The starting design is a nanobody that sits against its target, a Lactobacillales PTS sugar transporter subunit IIA, mainly through CDR2 and CDR3.

Target: MNLKQAFIENDSIRLGLSADTWQEAVQLAVQPLIDSGAVTSAYYDAIIASTEKYGPYYVLMPGMAMPHAEEGRGVTRNAFALVTLTKAVTFSAGKEVSFLLTLAATDPSIHTTVAIP

Starting nanobody: DVQLVESGGGLVQPGGSLRLSCAASGRTSSTDSYGWFRQAPGKEREFVVAINWFGSTNDAVSLEGRFTISRDNAKNTVYLQINSLRPEDTAVYYCASNANELGFFYHREEEYDYWGQGTLVTVSS

CDR2 hydrogen-bonds to the backbone of the target loop spanning Tyr57 to Leu60, while CDR3 reaches target His68, Glu70 and His111. Numbering is sequential along each chain, not by an antibody scheme, and residues belong to the nanobody unless marked as the target's. All structures and outcomes here are computed predictions, with no experimental confirmation. Each variant is compared with the parent sequence, the best design so far.

## Variant 1: positions 52 and 105

Serine goes in place of Asn52, which hydrogen-bonds to the target's Leu60 backbone, and isoleucine in place of Phe105, which lies against target Tyr57, His68, Ala69, Glu70 and His111. The pair is predicted to destabilize the complex. No reliable pose emerges, though serine may be too short to keep the backbone bond.

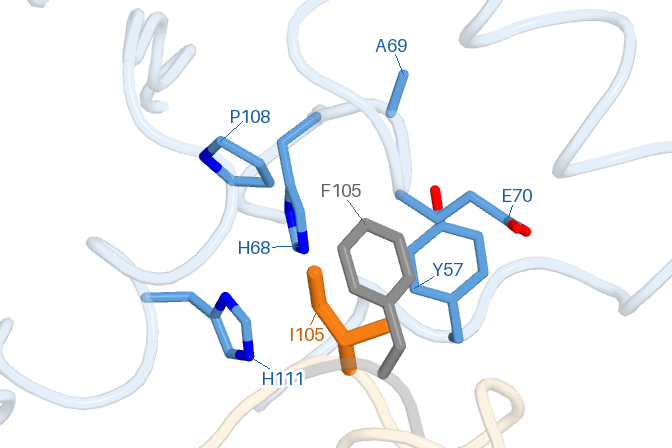
Isoleucine in place of Phe105 near target Tyr57, His68 and Glu70, with the old side chain gray, the new one orange and target residues blue. These views use one predicted model apiece and draw its polar contacts as dashes; the text counts only contacts that most of the models share.

## Variant 2: positions 103 and 108

This variant puts threonine in place of Gly103, whose backbone bonds to target His68, and isoleucine in place of Arg108, which grazes target Glu70. The swaps are predicted to be tolerated without gain, so the parent sequence stays. Ile108 rests against target Glu70, but Thr103 lacks the backbone bond and Glu101 leaves target Thr112. These changes may cancel out.

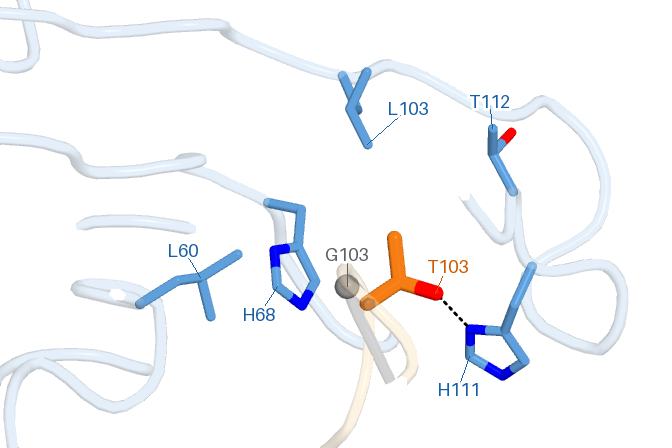
Threonine in place of Gly103, with target His68, Leu103, His111 and Thr112.

## Variant 3: positions 58 and 101

Arginine in place of Asn58 changes a residue that touches target Tyr57 and bonds to its backbone. Glutamine in place of Glu101 changes one resting on target Thr112. The modelled interface deteriorates. The pose is uncertain, but arginine could be too long for a site so near the target backbone.

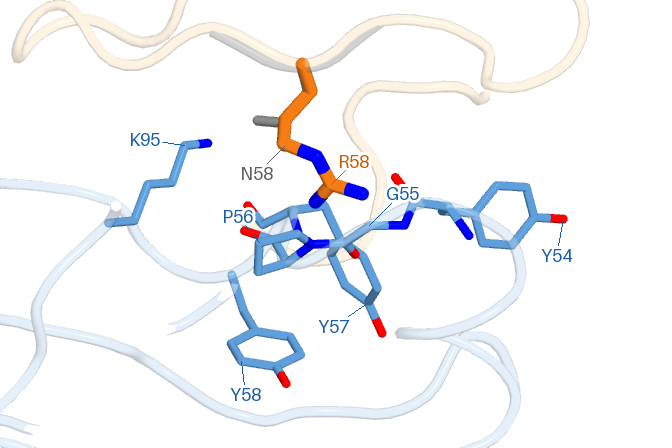
Arginine in place of Asn58, overlaid on the parent's pose near target Tyr54, Tyr57 and Lys95.

## Variant 4: positions 53 and 105

Here arginine stands in place of Trp53, which has no consistent target contact, and asparagine in place of Phe105, which covers the patch around target His68. The variant comes out ahead in the prediction and becomes the parent sequence.

Asn105 hydrogen-bonds to target His68, Phe104 settles against target Leu60 and Met66, and Asn58 adds a bond to the target's Tyr54 backbone. Gly103 loses its bond and Glu101 its packing. A small amide may suit this partly polar patch better than a phenyl ring, although Arg53 could contribute indirectly.

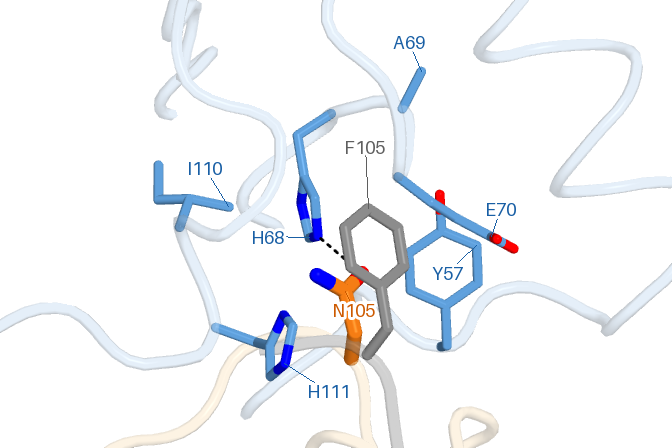
Asparagine in place of Phe105, with target Tyr57, His68 and Glu70.

## Variant 5: positions 58 and 111

Glutamine goes in place of Asn58, now bonded to the backbone of target Tyr54 and Tyr57, and asparagine in place of Glu111, which has no steady partner. The combination is expected to hurt, and its placement is unreliable. Glutamine's extra methylene may put the amide out of register with those backbone groups.

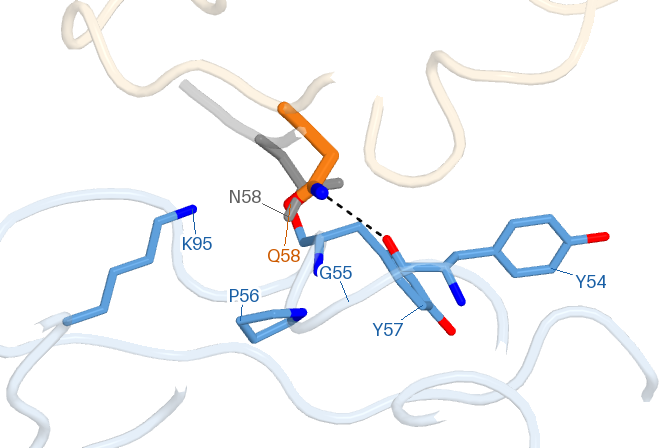
Glutamine in place of Asn58, with target Tyr54, Tyr57 and Lys95.

## Variant 6: positions 58 and 106

The swaps are tyrosine in place of the same backbone-bonding Asn58 and proline in place of Tyr106, which only brushes target Tyr57 and Leu60. Together they are predicted to stabilize the complex, and both carry forward.

Tyr58 lies against target Tyr57 and Lys95 and bonds to the target's Val59 backbone, while Pro106 also meets target Tyr57. Ser56 moves its backbone bond from target Val59 to Leu60. Glu101 and Leu102 gain packing as Phe104 loses it. Closer packing around target Tyr57, or a CDR3 stiffened by proline, could explain the gain.

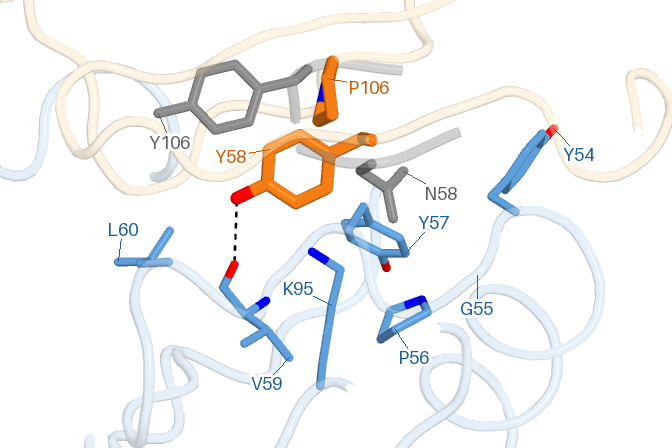
Tyrosine in place of Asn58 and proline in place of Tyr106, with target Tyr57, Val59 and Lys95.

## Variant 7: positions 59 and 111

Leucine is tried in place of Asp59, which skims target Tyr54, with tyrosine in place of Glu111, now against target Thr112. This comes out behind in the prediction. Tyr111 keeps its contact, Leu59 finds none, and the bond to target His68 passes from Gly103 to Phe104. Thr57 and Tyr58 both lose target Lys95, suggesting a less well seated CDR2.

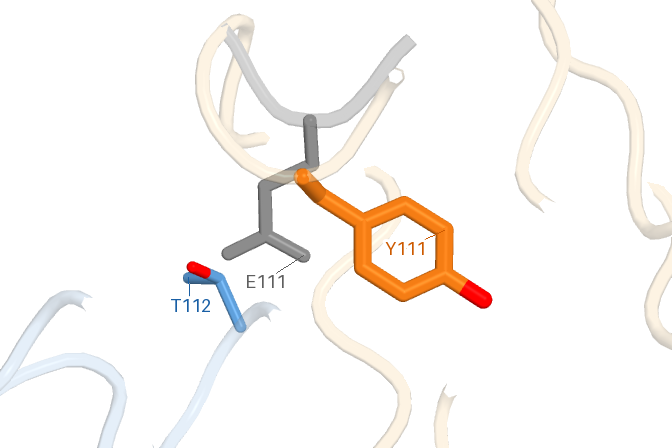
Tyrosine in place of Glu111, beside target Thr112.

## Variant 8: positions 56 and 58

Phenylalanine goes in place of Ser56, which bonds to the target's Leu60 backbone, and lysine in place of Tyr58, which contacts target Tyr57, Val59 and Lys95. The result is predicted to be severely damaging, with no dependable pose. Phenylalanine lacks serine's hydroxyl, and lysine may be repelled by target Lys95.

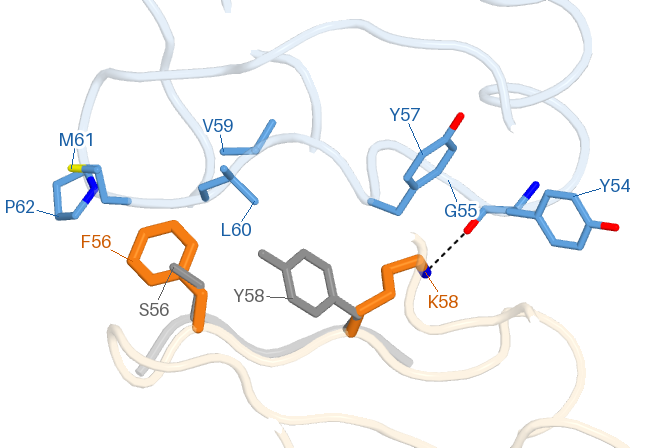
Lysine in place of Tyr58 and phenylalanine in place of Ser56, with target Tyr57, Val59 and Leu60.

## Variant 9: positions 54 and 107

This one has lysine in place of Phe54, which leans on target Leu60 and Met61, and tyrosine in place of His107, which touches target Tyr54 and Tyr57 and hydrogen-bonds to target Glu70. The modelled interface deteriorates sharply, and the new contacts are unclear. Either a charge on a hydrophobic patch or a larger ring at 107 could be responsible.

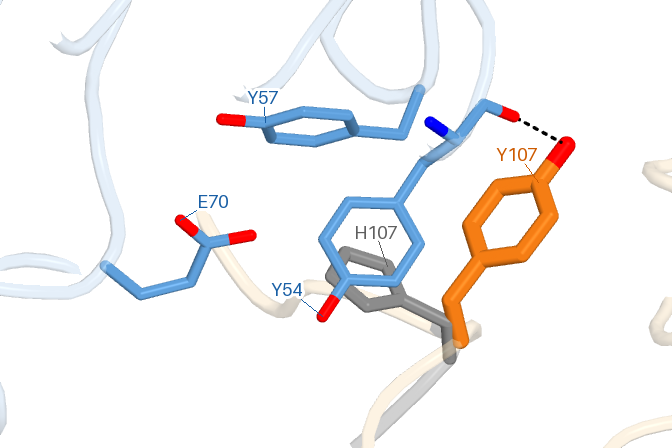
Tyrosine in place of His107, with target Tyr54, Tyr57 and Glu70.

## Variant 10: positions 54 and 105

Proline in place of Phe54 alters the same hydrophobic contact. Valine in place of Asn105 alters a residue that touches target Tyr57 and bonds to target His68. The pair is expected to hurt badly, and the nanobody cannot be placed with confidence. Proline may distort CDR2, and valine offers no side-chain hydrogen bond.

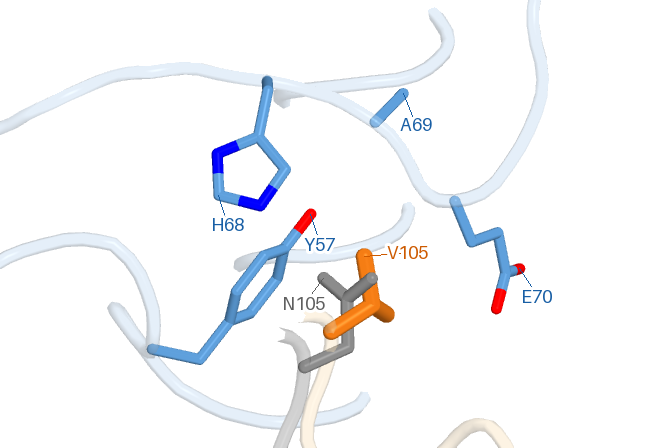
Valine in place of Asn105, with target Tyr57, His68 and Glu70.

## Variant 11: positions 58 and 101

Asparagine returns in place of Tyr58, the partner of target Tyr57, Val59 and Lys95, with proline in place of Glu101, which touches target Thr112. The prediction is about level, and the parent sequence stays. Asn58 contacts target Tyr57 and bonds to the target's Tyr54 backbone, while Pro101 has no lasting contact. Asparagine thus seems a workable alternative at 58.

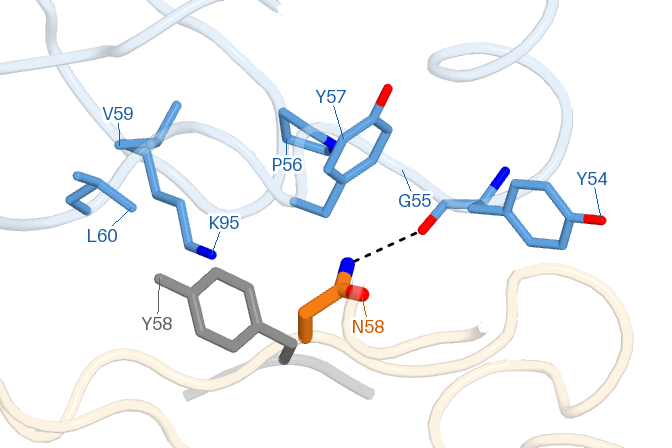
Asparagine in place of Tyr58, with target Tyr54, Tyr57 and Lys95.

## Variant 12: positions 57 and 58

Isoleucine goes in place of both Thr57, whose backbone bonds to target Lys95, and Tyr58, which reaches target Tyr57, Val59 and Lys95. This is predicted to destabilize the complex. Ile57 keeps the backbone bond. Ile58 sits against target Gly55, Pro56 and Tyr57 but makes no hydrogen bond, which may matter, as may Gly103 losing a backbone bond to target His111.

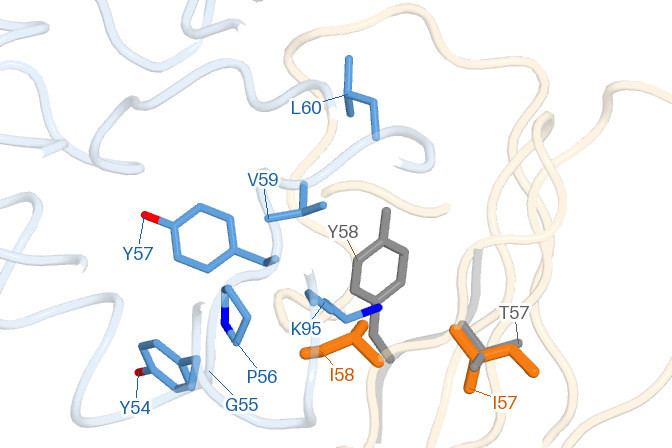
Isoleucine in place of Tyr58 and Thr57, with target Pro56, Tyr57 and Lys95.

## Variant 13: positions 33 and 101

The swaps are alanine in place of Ser33, a CDR1 residue without steady target contact, and leucine in place of Glu101, which rests on target Thr112. The modelled interface improves, making this the parent sequence. Neither new residue consistently touches the target. His107 gains a bond to the target's Tyr54 backbone, but Phe54 and Leu102 leave target Leu60, so the contacts do not readily explain the gain.

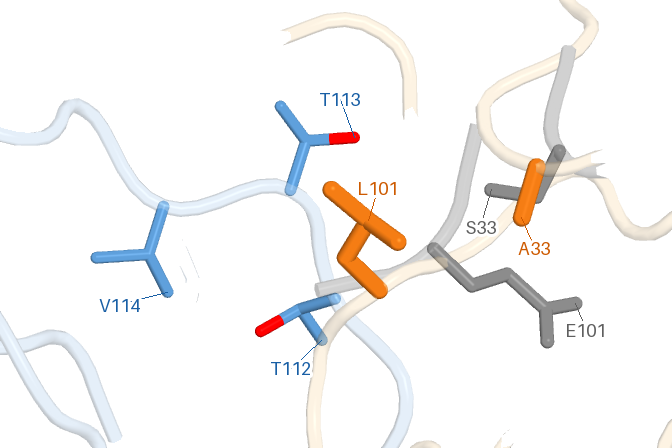
Leucine in place of Glu101 and alanine in place of Ser33, with target Thr112, Thr113 and Val114.

## Variant 14: positions 58 and 98

Asparagine goes in place of Tyr58, still against target Tyr57, Val59 and Lys95, and valine in place of Asn98, which has no regular target partner. The pair is predicted to be neutral and is not kept. Asn58 bonds to target Lys95 and Glu111 meets target His111, perhaps offsetting the loss of tyrosine's contacts and Ser56's bond.

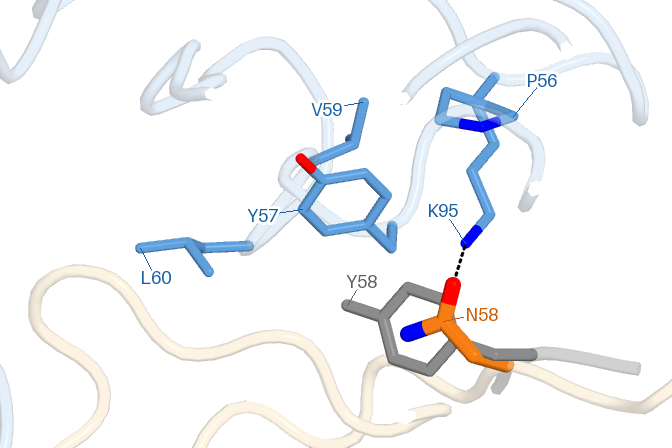
Asparagine in place of Tyr58, with target Tyr57, Val59 and Lys95.

## Variant 15: positions 104 and 105

Threonine stands in place of both Phe104, whose backbone bonds to target His68, and Asn105, now against target Tyr54 and Tyr57. The variant comes out far behind in the prediction. The pose shifts, leaving Thr104 with only glancing contacts and Thr105 against target Glu70. Gly103 loses target His68, and Leu102 loses target Val114. Adjacent beta-branched residues may bend CDR3 out of its preferred shape.

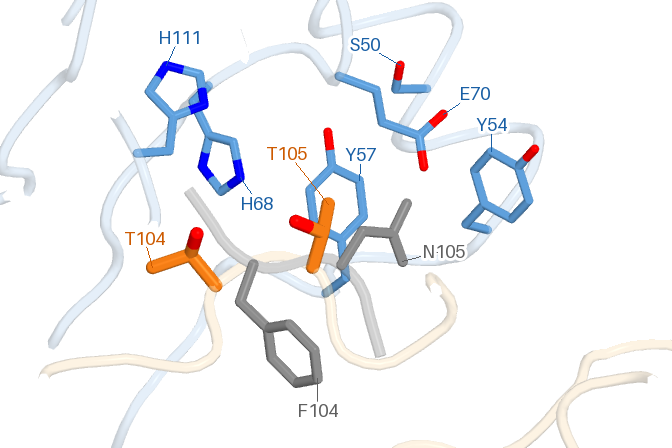
Threonine in place of Asn105 and Phe104, with target Tyr54, Tyr57, His68 and Glu70.

## What the predictions favor

The best design is variant 13, far ahead of the start in the prediction. It carries Ala33, Arg53, Tyr58, Leu101, Asn105 and Pro106.

Final nanobody: DVQLVESGGGLVQPGGSLRLSCAASGRTSSTDAYGWFRQAPGKEREFVVAINRFGSTYDAVSLEGRFTISRDNAKNTVYLQINSLRPEDTAVYYCASNANLLGFNPHREEEYDYWGQGTLVTVSS

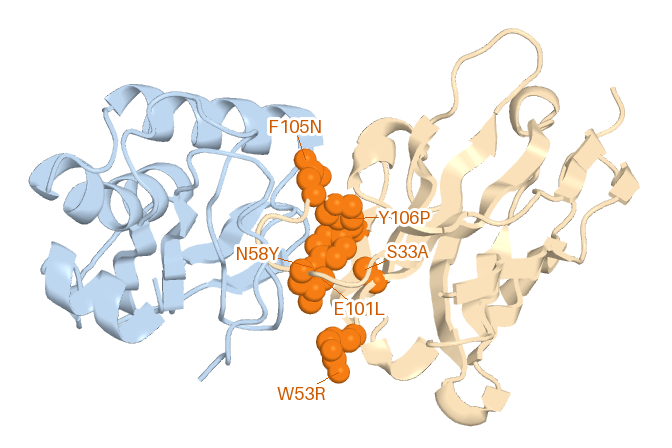
The final complex, with the target pale blue, the nanobody pale orange and side chains that differ from the start as orange spheres.

Because swaps come in pairs, single-position preferences are inferences. In CDR2, the predictions favor small polar residues at 52 and 56 to bond to the target's Leu60 backbone, and a hydrophobic ring at 54 against target Met61. Position 58 suits tyrosine or asparagine, both able to hydrogen-bond here.

In CDR3, Leu102 fills a largely hydrophobic patch formed by target Met66, Leu103, Thr112 and Val114. Asn100 engages target His111, and the backbones of Gly103 and Phe104 hold target His68. Compact Asn105 and Pro106, together with His107, cover target Tyr54 and Tyr57, while Arg108 forms a salt bridge with target Glu70. Position 101 is comparatively permissive.

The predictions disfavor variants with long, flexible side chains or isoleucine at 58, bulk at 56, lysine or proline at 54, tyrosine at 107, or beta-branched residues at 105.